A nanobody against an integrase DNA-binding domain, one mutant at a time

The target is an integrase DNA-binding domain-containing protein from Pseudomonadota, and the chain used here may be only one domain of it. Integrases are enzymes that insert mobile DNA into a host chromosome.

Target sequence: MPLSDIACKRAKPKDKPYRLSDGDGLYLRVQTNGSKLWQLRYLYLDKENILSFGQYPLVSLLGARGKRDEAKKLLIAGIDPAARRKQEKITAITEARGACAA

The binder is a nanobody, a single antibody domain that meets its target mainly through three loops, CDR1, CDR2 and CDR3. Residue numbers simply count along each chain as shown, so they differ from standard antibody numbering.

Starting nanobody: QVQLQESGGGLVQAGGSLRLSCAASGSISNVYSEGWYRQAPGKLRELVAAILGGSFILYADSVKGRFTISRDNAKNTVYLQMNSLKAEDTAVYYCNARIVRSGRIDAYWGQGTQVTVSS

Folding the sequences together gives this model.
Amino acid sequence: MPLSDIACKRAKPKDKPYRLSDGDGLYLRVQTNGSKLWQLRYLYLDKENILSFGQYPLVSLLGARGKRDEAKKLLIAGIDPAARRKQEKITAITEARGACAA
Amino acid sequence: QVQLQESGGGLVQAGGSLRLSCAASGSISNVYSEGWYRQAPGKLRELVAAILGGSFILYADSVKGRFTISRDNAKNTVYLQMNSLKAEDTAVYYCNARIVRSGRIDAYWGQGTQVTVSS
Repeated sequence: MPLSDIACKRAKPKDKPYRLSDGDGLYLRVQTNGSKLWQLRYLYLDKENILSFGQYPLVSLLGARGKRDEAKKLLIAGIDPAARRKQEKITAITEARGACAA
Repeated sequence: QVQLQESGGGLVQAGGSLRLSCAASGSISNVYSEGWYRQAPGKLRELVAAILGGSFILYADSVKGRFTISRDNAKNTVYLQMNSLKAEDTAVYYCNARIVRSGRIDAYWGQGTQVTVSS
């Protein structure tokens, strides 16, 4: 069953962390301290990976679904979303350093 | 080599239906993904629907509930059933397949088929 915003808001911490599924690999992980973290679990070339999308409610259910859909488009195109995020981080660092005088 | 041949495009009135077919021929093993993209004049090619083999199906938000992608393994054919068509669905539709080959993912594209939805 897909999540509702009410289910996300009302999820309470338990003795151990647990996950609530929205389907298609998107989960809301509820930590023991009550924080709620968006995670995408996916396969890339038969290897399981996890990609974090941030905390509920700063990242809404709709927002997390959007991030999942963008990741799925990358997967369809043969691109590992985690590798793309890492490359974007490297590119940002290189551009900051490249702002030095030529 | 993989060759993709699309069929089923044409002119249809708004609210109507079409079924696109993409028949694949050649050396087809280790299929990674199969899908449909579309491109309207002056716009970038966008994903419409795709199957990531053994994992999931993805639809563009604009077509969810109206379009259905499916595969006939016996015929090596991927279908796109398009219902409740709208003028905004007018585009050239391209079939795509991605194959894992020698540690690479190689993409193959069909020639495109025109879909025109009149109001």

The site centers on a target helix carrying K72, K73, L75, I76 and A77, with L45 and G78 in loops beside it. It therefore offers greasy side chains, two positive charges and some exposed backbone. In the starting model, the nanobody's Y32 and S33 (CDR1) hydrogen-bond through their side chains to the backbone of L75 and I76, and Y32 also rests against L75 and G78. In CDR2, A50 touches I76, L52 touches L75, F56 covers K72 and I76, and L58 lies along K72 and K73. In CDR3, R98 hydrogen-bonds to the backbone of A77 and lies against that residue, V100 meets L45, and I105 meets L45 and G78. All the structures and all the effects on binding described here are computed, and none has been tested at the bench.

The first mutant carries F56D, in CDR2. It is predicted to impair binding severely. In the starting design, F56 lies over the target's K72 and I76; with D56, the model no longer places the nanobody dependably, so no new contacts can be read. A likely reason is that aspartate, small and charged, cannot replace the greasy surface that phenylalanine offers I76, even with a lysine nearby.

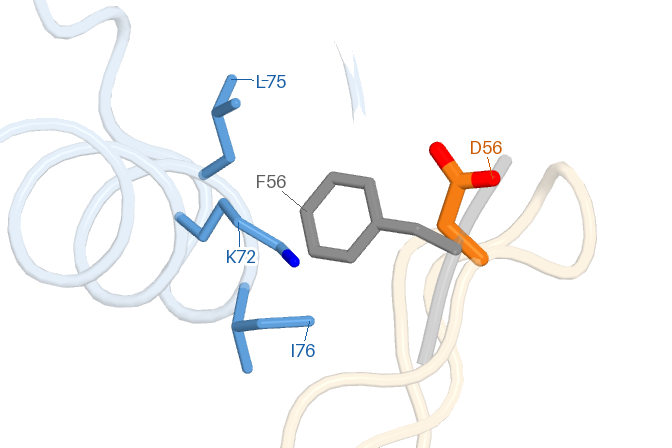
Nanobody replacement F56D laid onto the earlier design's pose, with the old side chain in gray, the new one in orange and target residues K72, L75 and I76 in blue. Only one of the repeated predictions is pictured each time, with dashes for its possible hydrogen bonds; only those that persist from model to model count as bonds in the text.

The next mutant combines two CDR3 replacements, R98N and I105K. Predicted affinity falls sharply. R98 had bonded to the backbone of the target's A77, and I105 had sat against L45 and G78, but neither new residue has a trustworthy position. Asparagine is shorter than arginine and uncharged, while lysine brings a charge to a greasy contact; either change could plausibly hurt, and the pair cannot be separated.

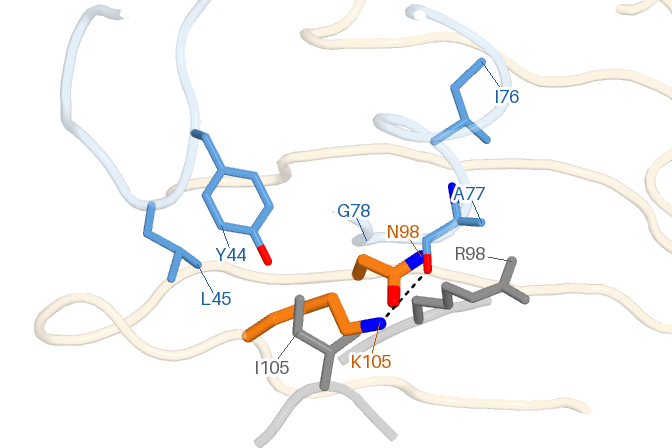
Nanobody replacements R98N and I105K, drawn with target residues Y44, L45, I76, A77 and G78.

S33W in CDR1 is then paired with L58Y in CDR2. This mutant underperforms the best design so far in silico by a wide margin. The small S33 had bonded to the backbone of the target's I76, and L58 had lain along K72 and K73; the modelled placement is now too uncertain to show what replaces those contacts. Tryptophan's bulk at a position held by serine is one possible cause, but the share due to L58Y is unknown.

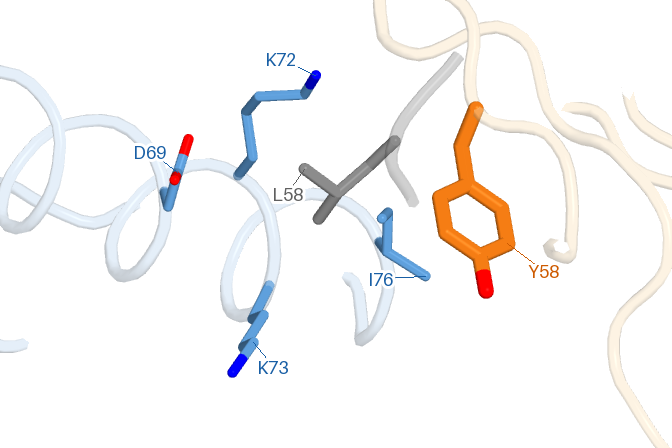
Nanobody replacement L58Y, drawn with target residues D69, K72, K73 and I76.

I105L, in CDR3, is a replacement between two greasy residues of equal size. Even so, it is predicted to weaken binding. L105 keeps the contacts of I105 with the target's L45 and G78. Elsewhere, Y32 gains a contact with Y44, on a neighboring target strand, while L58 loses K72. These contacts do not clearly explain the result, though the different branching of the two side chains may affect how well they fit.

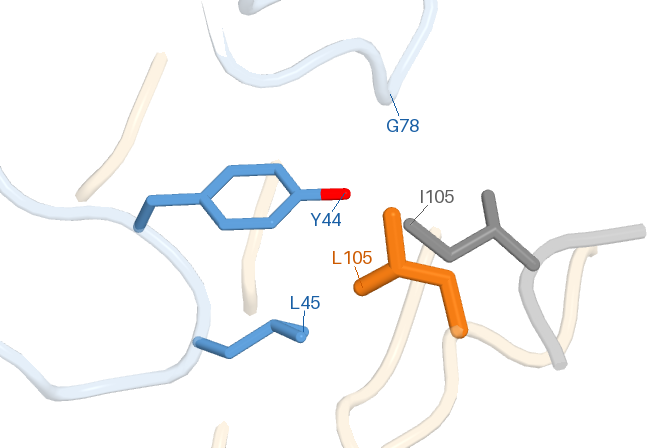
Nanobody replacement I105L, drawn with target residues Y44, L45 and G78.

R98S changes the CDR3 arginine alone. The computed effect is a large loss of affinity. R98 had reached the backbone of the target's A77 and lain against that residue; S98 leaves the nanobody without a reliable modelled placement. Serine is polar, but it is much shorter and carries no charge, so it probably cannot do the same job.

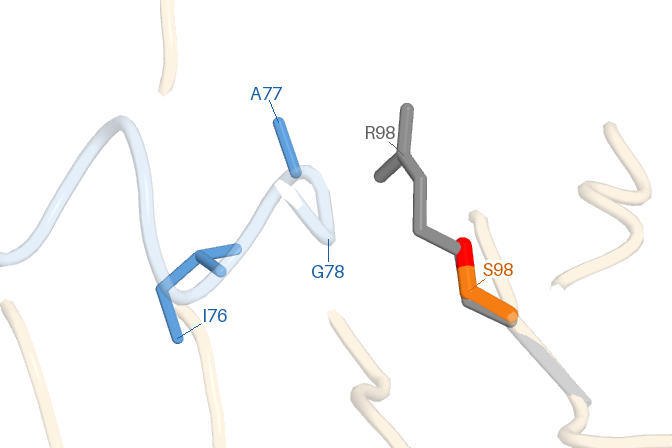
Nanobody replacement R98S laid onto the earlier design's pose, drawn with target residues I76, A77 and G78.

The following mutant joins S33N in CDR1 to I51F in CDR2. It is predicted to bind far less well than the best design so far. S33 had supplied a hydrogen bond to the backbone of the target's I76, whereas I51 had only grazed that residue. The new pose is not dependable, so the contacts of N33 and F51 stay unknown. Both side chains are larger than those they replace, and crowding is a reasonable guess, but neither can be blamed alone.

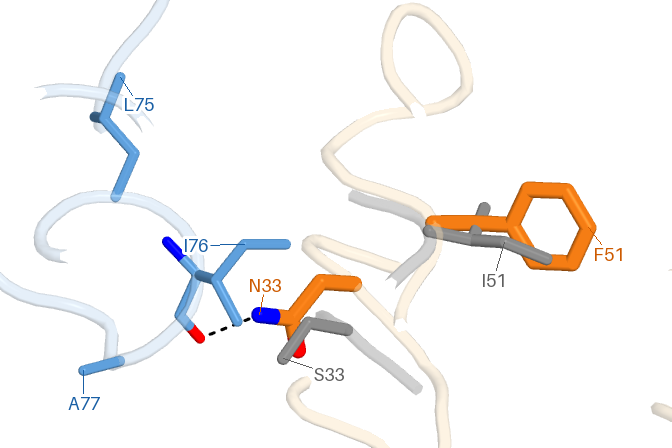
Nanobody replacements S33N and I51F, drawn with target residues L75, I76 and A77.

S33I comes together with L58A, again spanning CDR1 and CDR2. Modelled binding drops steeply. Isoleucine has no polar group with which to keep the bond from S33 to the backbone of the target's I76, and alanine offers much less surface than L58 had laid along K72 and K73. Both losses fit the outcome, although the model gives no settled pose and the two effects remain entangled.

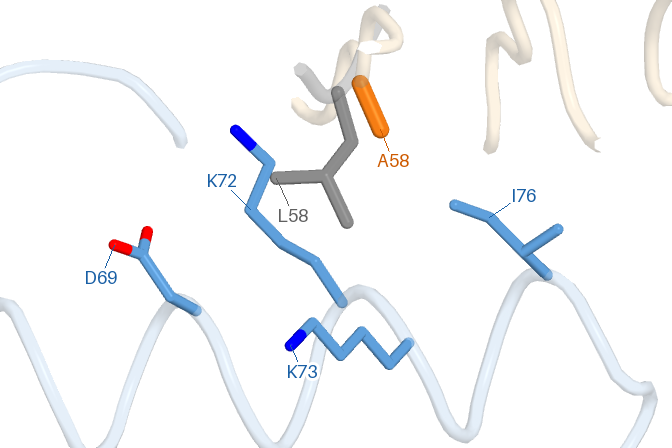
Nanobody replacement L58A, drawn with target residues D69, K72, K73 and I76.

Two neighbors in CDR1 change in the next mutant, Y32L and S33Y. The pair is predicted to impair binding badly. Y32 had bonded to the backbone of the target's L75 while touching L75 and G78, and S33 had bonded to the backbone of I76. Neither contact can be traced in the uncertain new model. Leucine cannot hydrogen-bond through its side chain, which may account for part of the loss; the rest may come from the larger residue at 33.

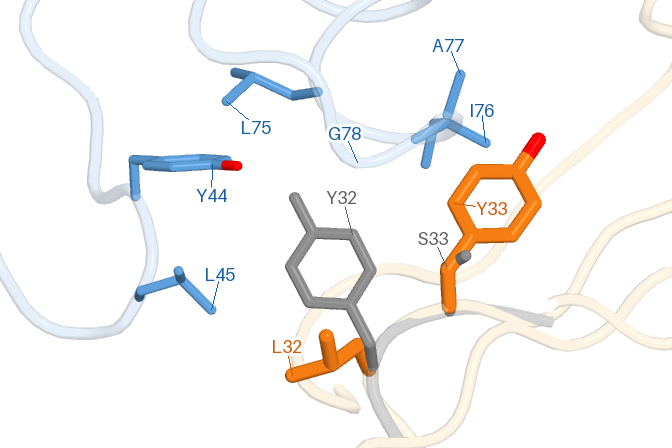
Nanobody replacements Y32L and S33Y laid onto the earlier design's pose, drawn with target residues Y44, L45, L75, I76, A77 and G78.

N30R is a single replacement in CDR1. It is predicted to improve binding, and R30 is carried forward in the best design so far. N30 had made no lasting contact with the target. R30 forms a salt bridge with D46, an acidic residue in the loop beside L45. The pairing of opposite charges is the likely source of the gain, since a previously idle position now takes part in the interface.

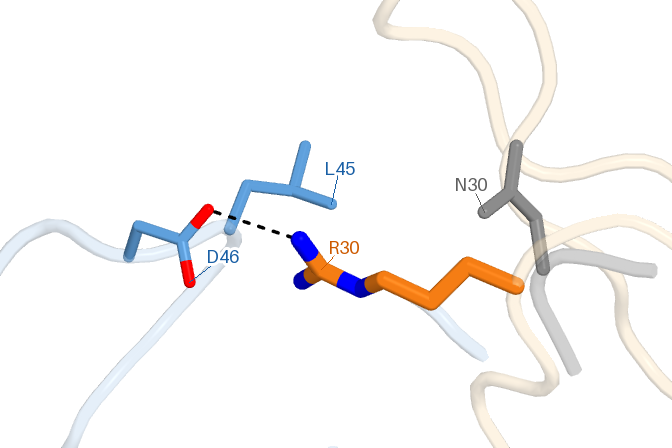
Nanobody replacement N30R, drawn with target residues L45 and D46.

On that R30 background, G53N and L58F are introduced together in CDR2. The mutant outperforms its parent in silico, so both replacements are carried forward. N53, like G53, has no steady contact. F58 keeps the contacts of L58 with the target's K72, K73 and I76, and its larger, aromatic surface may cover them better. L47 also gains I76 and L52 gains L75, while V100 loses L45 and D61 comes near D69, an unfavorable meeting of two negative charges. L58F looks the likelier contributor, but no mutant isolates it.

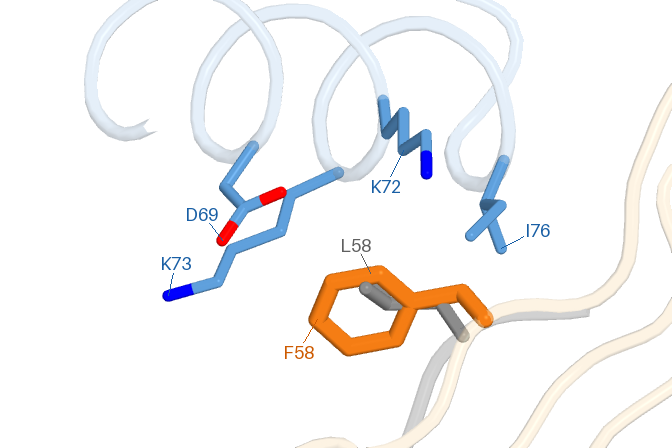
Nanobody replacement L58F, drawn with target residues D69, K72, K73 and I76.

F56L returns to the CDR2 phenylalanine, now in the improved background. Predicted affinity falls, and F56 stays. There, F56 touches the target's K72, L75 and I76, whereas L56 keeps no steady contact with any of them. Leucine is greasy too, so greasiness alone seems insufficient; the broad aromatic ring probably matters.

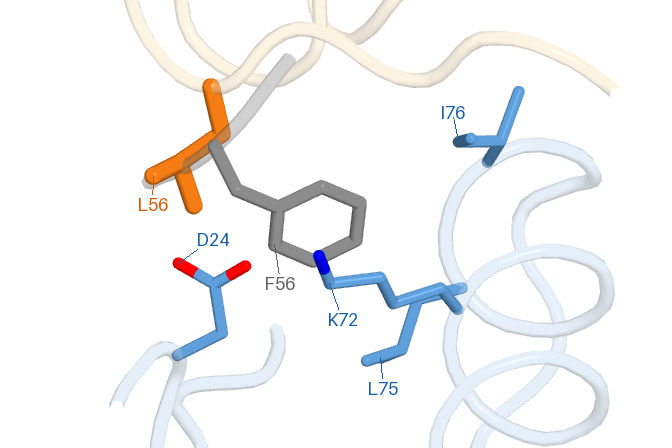
Nanobody replacement F56L, drawn with target residues D24, K72, L75 and I76.

A50L enlarges a small CDR2 residue. The result is a predicted weakening of binding. L50 still touches the target's I76, but S33 loses both its hydrogen bond to the I76 backbone and its contact with that residue. Y32 gives up L75 and gains Y44, and V100 regains L45. The extra bulk probably disturbs the neighboring contacts, costing more than it brings.

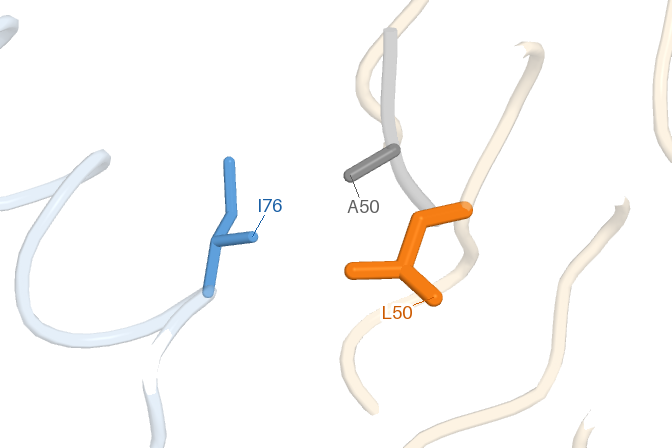
Nanobody replacement A50L, drawn with target residue I76.

R98Y tries an aromatic residue at the CDR3 arginine. It underperforms the best design so far in silico. In that design, R98 bonds to the backbone of the target's I76 and A77. Y98 lies against both residues but makes neither bond, and L52 and F56 lose their contacts with L75. Added aromatic contact does not appear to make up for the missing hydrogen bonds.

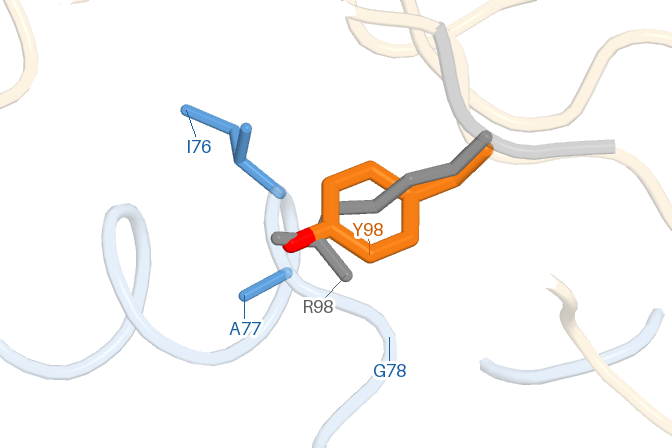
Nanobody replacement R98Y, drawn with target residues I76, A77 and G78.

S33N reappears, this time with A50G. The computed penalty is large. N33 preserves the hydrogen bond to the backbone of the target's I76 but not the packing of S33 against it, and G50 scarcely meets I76 at all. R98 also loses its bond to A77, while V100 gains L45. Weaker cover over I76 is a plausible cause, to which both replacements may contribute.

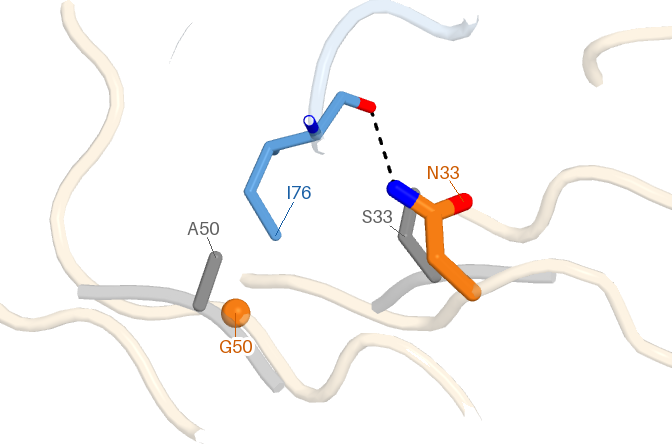
Nanobody replacements S33N and A50G, drawn with target residue I76.

S33F tests a large aromatic residue at the CDR1 serine, with nothing else changed. Modelled affinity falls far below that of the best design so far. S33 both bonds to the backbone of the target's I76 and packs against it; F33 leaves no dependable pose. Phenylalanine is much bulkier and cannot form the side-chain hydrogen bond, and either fact could explain the drop.

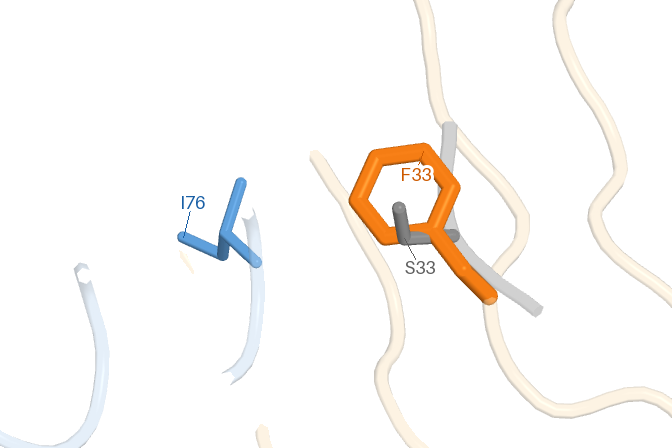
Nanobody replacement S33F, drawn with target residue I76.

L52D and F56I alter two CDR2 contacts at once. Together they are predicted to weaken binding greatly. L52 had rested on the target's L75, where D52 now finds no steady partner. F56 had covered K72, L75 and I76, but I56 only brushes K72. A charge replacing a greasy side chain and the loss of an aromatic ring both fit the result, though their shares cannot be divided.

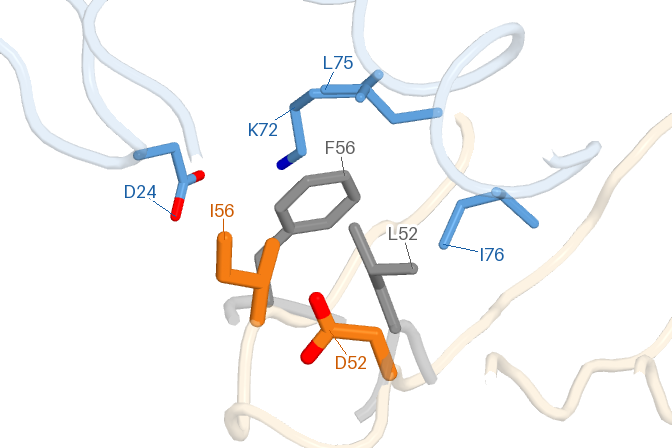
Nanobody replacements L52D and F56I, drawn with target residues D24, K72, L75 and I76.

The overall best design is therefore the starting nanobody with N30R, G53N and L58F. It is predicted to bind far better than the start, although its modelled interface deserves only moderate trust.

Final nanobody: QVQLQESGGGLVQAGGSLRLSCAASGSISRVYSEGWYRQAPGKLRELVAAILNGSFIFYADSVKGRFTISRDNAKNTVYLQMNSLKAEDTAVYYCNARIVRSGRIDAYWGQGTQVTVSS

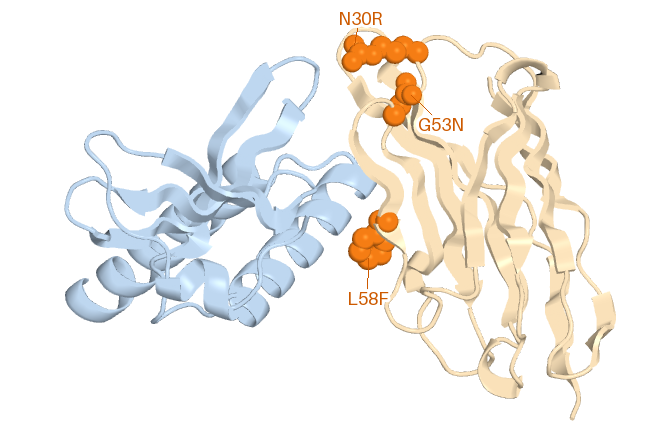
The whole final complex, with the target in pale blue, the nanobody in pale orange and the side chains that differ from the start as orange spheres.

What does this target want from a binder? The predictions favor a greasy, largely aromatic cover over the helix around K72, L75 and I76. At 56, phenylalanine is preferred to leucine, and aspartate does much worse; isoleucine also failed, though alongside L52D. At 58, phenylalanine is a promising choice over the lysines and I76, but its benefit was seen only together with G53N. L52 suits L75, and the one mutant with a charge there did poorly, with F56I as a partner.

Close to I76, small residues are favored. Serine at 33 combines a hydrogen bond with a close fit: phenylalanine alone is strongly disfavored, and every other replacement there failed in company with a second change. Alanine at 50 is predicted to be better than leucine, while glycine remains unresolved because it came with S33N.

At the edges, polar and charged groups earn their place when they have a definite partner. R98 should keep its reach to the exposed backbone of I76 and A77, since serine and tyrosine each lower predicted affinity. R30 answers the acidic D46. Y32 is worth keeping for its bond to the L75 backbone, though it was never tested alone. Isoleucine at 105 fits the patch formed by Y44, L45 and G78 better than leucine in the models. The things to avoid are bulk at 33 or 50, charge in the greasy center, and further acidic residues near D69, where D61 already sits close.